The target was CSON008397, a protein from Culicoides, and the sequence used may represent a single domain of it.

Target sequence: MRPNLTFLVFLGTILSSSAYDMARLNPVYESCKLNFPNIQTFPTIEQMTSINFETADPQIKCFIHCLSESTGEVDANGVLVTSGLLAMGWSDEGKVSSAVNECIGIKGIDKCDTSYQQYGCFMMKMM

Starting design, a 65-residue minibinder: ESVLERLLRLVKKQASKKSPFLPFIFHFIFIYLHNNYPPEEAQEIMKKLQEAVEKAIESGEISFN

Modelled complex:
């Protein structure tokens, strides 16, 4: 099996040590956890090892929605926002716009699930 | 075993499951690290994990379809 080089680029983009990207994430995390007091007790490494990401805990889906809404990557309804994704470092504009267009029609059970499904679809298209 | 080694083993195990939601593992790891470490240390551990995952993918030890 050939290595997935798209995943390496994706990982580098999200996990980049760029000071401006990480500085944007720190205040977002602190702000969001004020509304999710249980997030501090999970996920544990044991839980992540056994988790089925398709059926992730609704509280974690809503926390991830808070993170991605606060960065501008999704809106309050959980819908992808192209300009916010570009601002967070996703590239290039043509590929990002195409991936958004392919994923933006997905609706979940609620805004947190919509965000989870659309952003998950987006990340897979960018891989 | 270090936290880096535990996280790498986690990534390897989850990668074998081939979930279309697999990329969210990095959001889960981000949450874990920022819950358990100061921000600067969480960032350093995440960077080292990225480097280890890249090496494991290049060597064929990890595969994402």
């Amino acid at each position: 099996m050939r290595p997935n080089l798209t995943f390496l680029v994706f990982l580098g983009t999200i996990l980049s040590s760029s000071a401006y990207d990480m500085a944007r994430l720190n205040p977002v995390y602190e702000s969001c956890k004020l509304n999710f007091p249980n997030i501090q007790t999970f996920p544990t490494i044991e839980q992540m090892t056994s988790i089925n990401f398709e059926t992730a805990d609704p509280q974690i889906k809503c926390f991830i929605h808070c993170l991605s809404e606060s960065t501008g990557e999704v809106d309050a309804n959980g819908v992808l926002v192209t300009s916010g994704l570009l601002a967070m470092g996703w590239s290039d504009e043509g590929k990002v716009s195409s991936a958004v267009n392919e994923c933006i029609g997905i609706k979940g059970i609620d805004k947190c699930d919509t965000s989870y499904q659309q952003y998950g679809c987006f990340m897979m298209k960018m891989m | 075993e270090s936290v880096l080694e535990r996280l790498l083993r986690l990534v390897k195990k989850q990668a074998s499951k081939k979930s279309p939601f697999l990329p969210f593992i990095f959001h889960f790891i981000f949450i874990y690290l920022h819950n358990n470490y100061p921000p600067e240390e969480a960032q350093e551990i995440m960077k080292k994990l990225q480097e280890a995952v890249e090496k494991a993918i290049e060597s064929g030890e990890i595969s994402f379809n």

Every structure and binding outcome here came from prediction, and nothing was measured.

The binder had three helices, with helix 2 making most of the contacts. Its Phe24, His27 and Phe28 met a largely hydrophobic target surface that included Phe53, Ile64, Tyr116 and Met123. Further along, the binder's Phe30, His34 and Asn35 gathered around the target's Tyr29. Helix 1 lay against the target's Ile45, Met48 and Thr49, while helix 3 reached its Asn26 and N-terminal stretch. All mutations below are in the binder.

## Variant 1

Ile29Gln with Ile57Val was computed to be strongly unfavorable. Ile29 in helix 2 had rested on the target's Met48, and Ile57 in helix 3 on its Phe7 and Leu8. No reliable binding arrangement emerged. A polar amide beside methionine may have been costly, but the shorter valine could also have contributed.

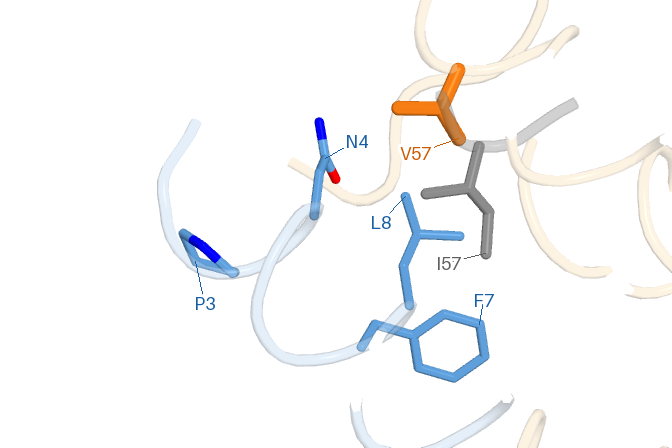
Ile57Val near the target's Phe7 and Leu8, with the old side chain gray, the new one orange and target residues blue. Throughout, dashed lines are the polar contacts of just the one model drawn; the text counts only contacts that most of the models share.

## Variant 2

Phe24Tyr and Phe28Leu, both in helix 2, were predicted to be tolerated, leaving the starting design as the current lead. Tyr24 kept the phenylalanine's contacts, added the target's Phe53, and hydrogen-bonded to the backbone of its Tyr116 and Gly120. Leu28 stayed in the hydrophobic pocket but lost the target's Ile64. Gains and losses may have cancelled.

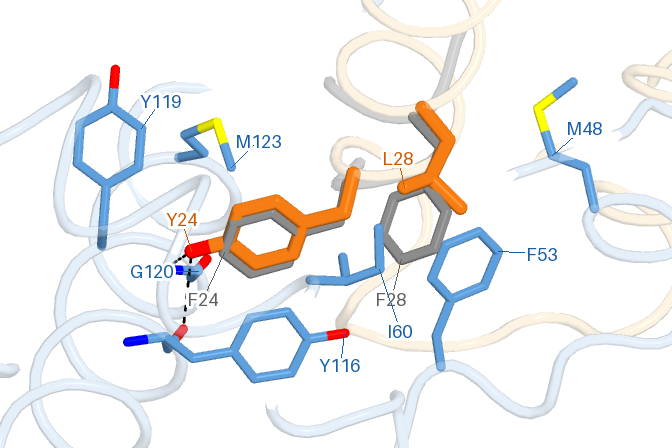
Phe24Tyr and Phe28Leu among the target's Met48, Phe53, Ile60, Tyr116 and Gly120.

## Variant 3

His27Val, Glu58Met and Phe64Leu together were expected to hurt badly. His27 had contacted the target's Ile64, Tyr119 and Met123, and the tail residue Phe64 its Phe7, while Glu58 had no consistent partner. The variant could not be placed with confidence. Valine, short and less suited to helices, plausibly failed to fill the histidine's space.

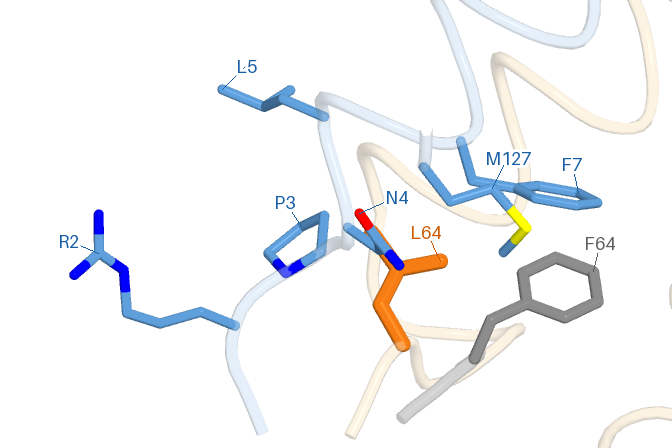
Phe64Leu, overlaid on the earlier pose, near the target's Phe7 and Met127.

## Variant 4

The pair Phe28Ile and Glu54Phe was predicted to be harmless, without displacing the current lead. Like leucine before it, Ile28 retained the target's Pro43, Met48, Ile51, Phe53 and Ile60 but missed Ile64. Phe54 in helix 3 only grazed the target's Gly12. The pocket around position 28 apparently accepted aliphatic as well as aromatic side chains.

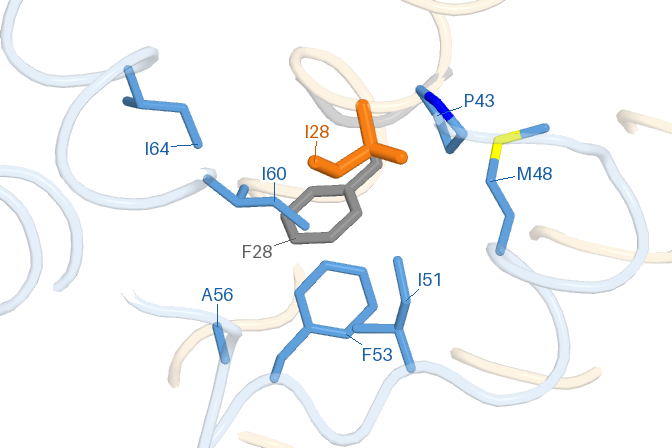
Phe28Ile surrounded by the target's Pro43, Met48, Ile51, Phe53, Ile60 and Ile64.

## Variant 5

Combining Phe24Trp with Tyr32Glu was predicted to be severely damaging. Phe24 had sat against the target's Gly120 and its neighbors, and Tyr32 had covered its Thr44, Ile45 and Met48. The model found no convincing pose. Tryptophan may have been too bulky, or glutamate may have put a charge on a mostly nonpolar patch.

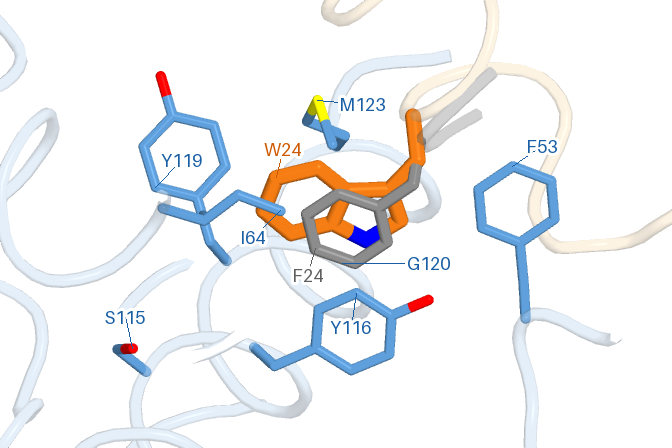
Phe24Trp near the target's Phe53, Tyr116, Tyr119, Gly120 and Met123.

## Variant 6

Phe21Leu with Phe24Leu was expected to help, and this variant became the current lead. Leu21, in the loop before helix 2, kept the target's Phe53 and Glu54 and traded Tyr116 for Gly120. Leu24 held the target's Tyr116, Gly120 and Met123 but released Ile64 and Tyr119. Meanwhile, the binder's Leu22 reached the target's Phe53, and Phe28 gained its Ala56 and Tyr116. The smaller side chains perhaps let their neighbors settle closer.

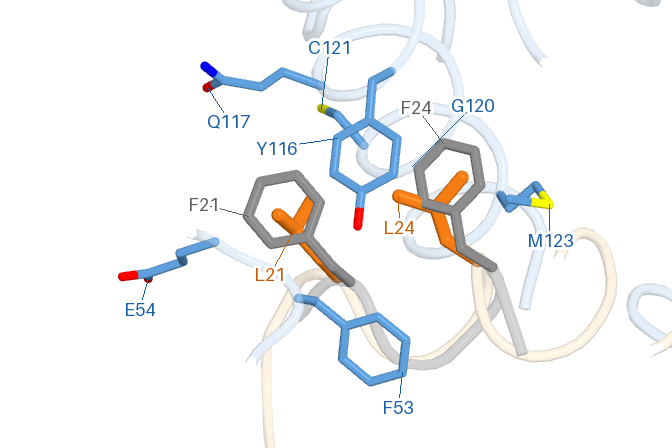
Phe21Leu and Phe24Leu beside the target's Phe53, Glu54, Tyr116, Gly120 and Met123.

## Variant 7

Pro23Lys plus Asn35Glu was far inferior by the score, and the binder's position became uncertain. Pro23, early in helix 2, had nestled against the target's Met123, Met124 and Met127, an unlikely home for a charge. Asn35 had hydrogen-bonded to the target's Tyr29 and Ile39 backbone, and glutamate lacks its side-chain donor. Either change could have been responsible.

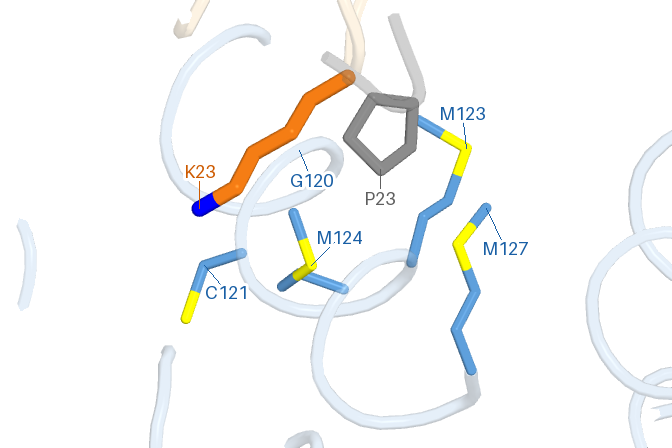
Pro23Lys, overlaid on the earlier pose, near the target's Met123, Met124 and Met127.

## Variant 8

Ser19Gln and Glu54Lys were computed to be favorable, and both were carried forward. Ser19 in the loop had only brushed the target, whereas the longer Gln19 lay against its Phe53 and hydrogen-bonded to the backbone of Ile51 and Phe53. The binder's Lys17 also gained a bond to the target's Thr49 backbone. Lys54 had no lasting contact, so glutamine offered the more visible explanation, though it was not tested alone.

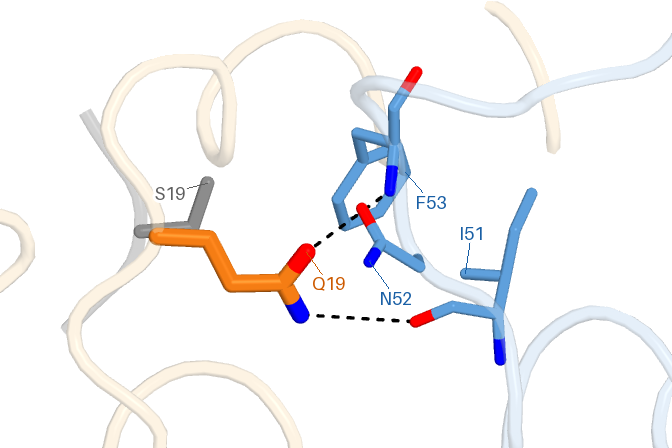
Ser19Gln alongside the target's Ile51, Asn52 and Phe53.

## Variant 9

Gln50Ala with Phe64Leu was predicted to be harmful. Gln50 in helix 3 had leaned on the target's Leu15, a contact that alanine lost. Position 64, by now against the target's Met127, kept that partner as leucine. Lost reach at position 50 was a plausible cause, although the smaller tail residue could have mattered too.

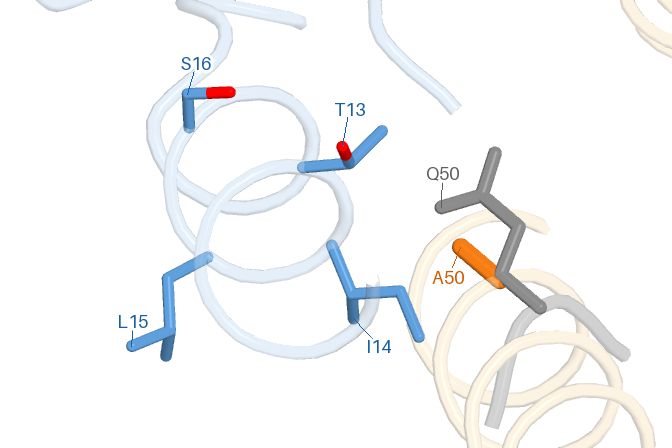
Gln50Ala near the target's Ile14 and Leu15.

## Variant 10

Together, His34Trp, Gln43Phe and Lys54Ile were computed to be highly unfavorable. His34 had contacted the target's Tyr29, Gln43 in helix 3 had hydrogen-bonded to its Asn26, and Lys54 had been free. No dependable complex was obtained. Phenylalanine could not supply that hydrogen bond, and the large new rings may have crowded this target helix.

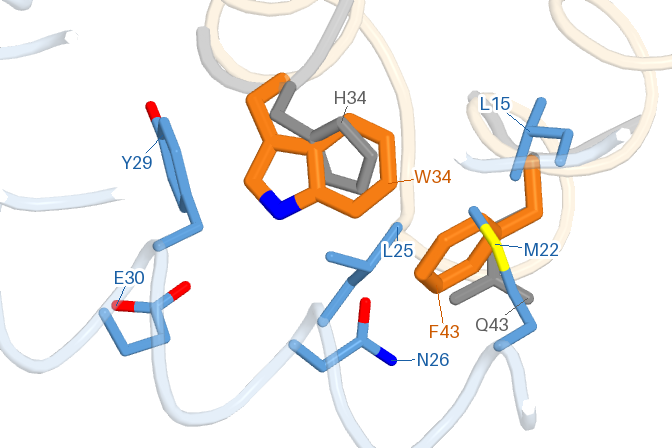
His34Trp and Gln43Phe, overlaid on the earlier pose, by the target's Met22, Asn26 and Tyr29.

## Variant 11

His34Phe and the reversion Lys54Glu were expected to hurt considerably. Phe34 still touched the target's Tyr29, but the backbone hydrogen bond there disappeared, and the binder's Phe28 lost the target's Ala56 and Ile64. Glu54 formed a salt bridge with the target's Arg2, which did not rescue the variant. Since earlier leads had carried Glu54, a poorly fitting ring at position 34 seemed the likelier cause, though the contacts did not explain so large a drop.

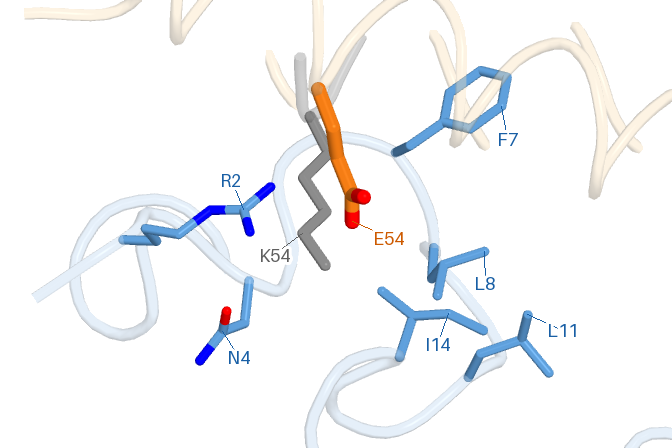
Lys54Glu near the target's Arg2, Phe7, Leu8 and Leu11.

## Variant 12

Pro20Glu with Leu24Asn was predicted to be very damaging. Loop position 20 made little contact in either form. Asn24 kept the target's Tyr116 and touched Phe53 but left Gly120, and the binder's Lys17 lost its hydrogen bond to the target's Thr49. A small polar amide probably suited this greasy site poorly, and removing proline may have loosened the loop.

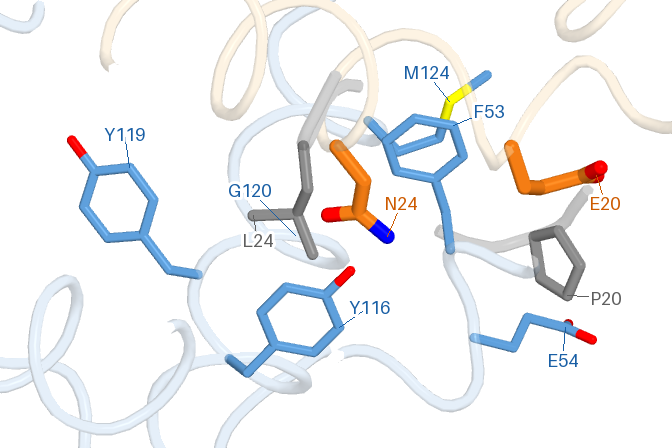
Pro20Glu and Leu24Asn with the target's Phe53, Tyr116, Gly120 and Met124.

## Variant 13

Leu7Gly, Gln19Glu and Phe26Gln gave a design much inferior by the score, with no trustworthy pose. Leu7 in helix 1 had rested on the target's Ile45, and glycine both removes that side chain and tends to weaken helices. Glutamate could not donate hydrogen bonds to the target's backbone as Gln19 could. Phe26 had scarcely met the target but may have supported the binder's fold.

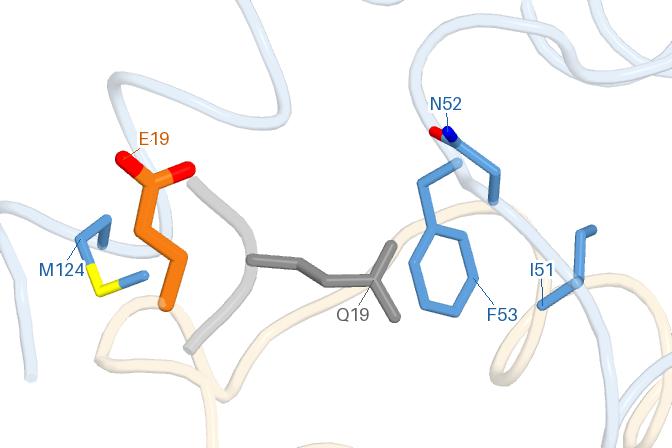
Gln19Glu, overlaid on the earlier pose, next to the target's Ile51, Asn52 and Phe53.

## Variant 14

The combination of Gln14Ile, Phe30Glu and Gln43Phe was predicted to be seriously harmful, and its placement was unresolved. Gln14 in helix 1 had hydrogen-bonded to the backbone of the target's Met48 and Thr49, and Gln43 to its Asn26. Neither replacement side chain could do so. Glu30 also put a charge where phenylalanine had met the target's Leu25, Tyr29 and Leu67. Any of these could have accounted for the loss.

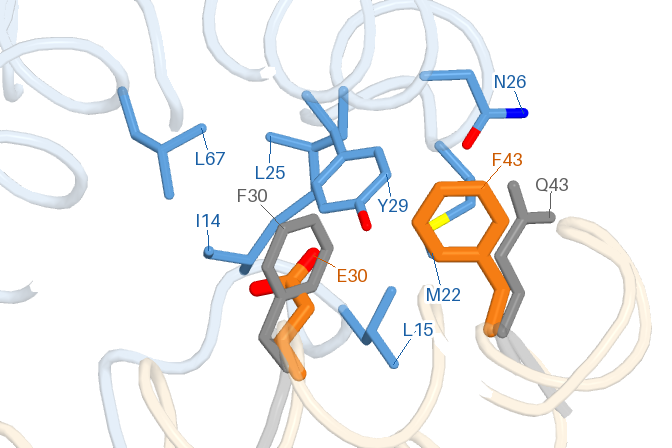
Phe30Glu and Gln43Phe, overlaid on the earlier pose, near the target's Leu25, Asn26, Tyr29 and Leu67.

## Variant 15

Leu21Arg, Leu22Ala and Phe28Tyr were expected to hurt substantially. Leu21 had fitted among the target's Phe53, Glu54, Tyr116, Gln117 and Gly120, Leu22 had touched its Phe53, and Phe28 had filled the hydrophobic pocket. No credible binding mode was found. Burying arginine's charge or tyrosine's hydroxyl may have been the problem.

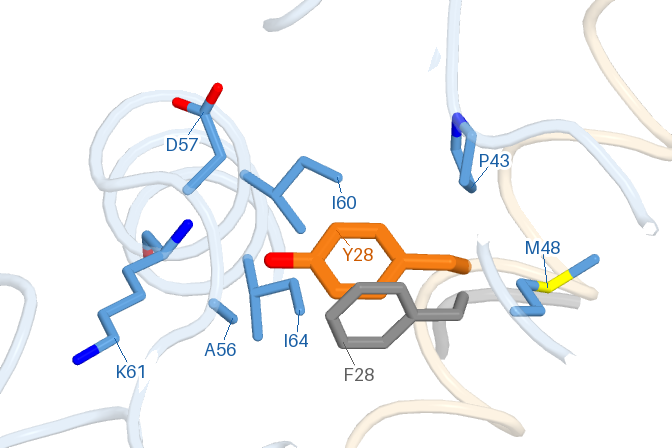
Phe28Tyr, overlaid on the earlier pose, among the target's Pro43, Met48, Ala56, Ile60 and Ile64.

## Variant 16

Leu22Ala, His34Met and Gln50Met were predicted to be advantageous and became part of the current lead. Ala22 still touched the target's Phe53, suggesting that it had not driven the previous variant's decline. Met34 contacted the target's Tyr29 and Asn26, while Met50 moved from its Leu15 to Ile14. Like Phe34, Met34 lacked the backbone hydrogen bond to Tyr29, so that bond appeared dispensable. Flexible methionine may have fitted where rigid, bulky rings did not, though no mutation here was isolated.

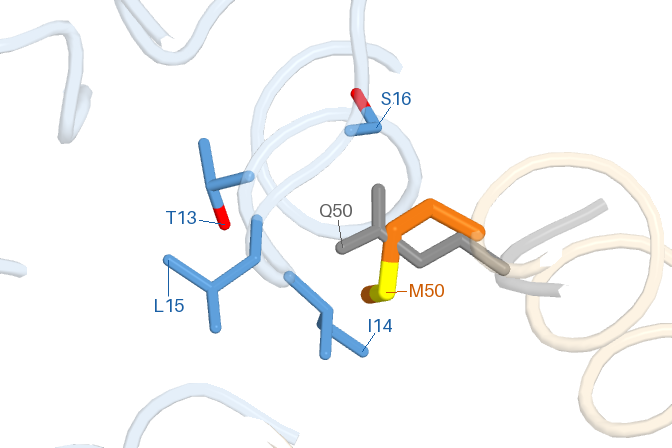
Gln50Met beside the target's Ile14 and Leu15.

## What the target favored

Variant 16 was the best design overall, far superior to the start by the score, with a confidently predicted interface. It carried Ser19Gln, Phe21Leu, Leu22Ala, Phe24Leu, His34Met, Gln50Met and Glu54Lys.

Final sequence: ESVLERLLRLVKKQASKKQPLAPLIFHFIFIYLMNNYPPEEAQEIMKKLMEAVKKAIESGEISFN

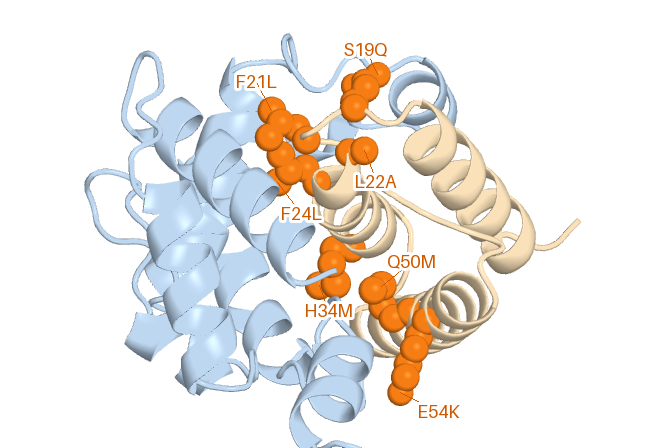
The final complex, with the target pale blue, the binder pale orange and side chains that differ from the start as orange spheres.

Because mutations always came in groups, the preferences at single positions remained inferences. The predictions favored a largely hydrophobic helix 2, with the binder's Phe28 in the pocket lined by the target's Met48, Ile51, Phe53 and Ile60, where leucine or isoleucine also seemed acceptable. Binder positions 21 and 24 suited leucine near the target's Tyr116 and Gly120. Pro23, His27, Phe30, Ile31 and Tyr32 completed the binder's central face, and flexible methionines suited positions 34 and 50.

Around that face, the predictions favored neutral amides at binder positions 14, 19, 35 and 43, bonding to the target's backbone, Tyr29 and Asn26. They argued against charges or small polar groups on the hydrophobic face, tryptophan at 24, large aromatic rings at 34 or 43, and replacing those amides with side chains unable to donate a hydrogen bond.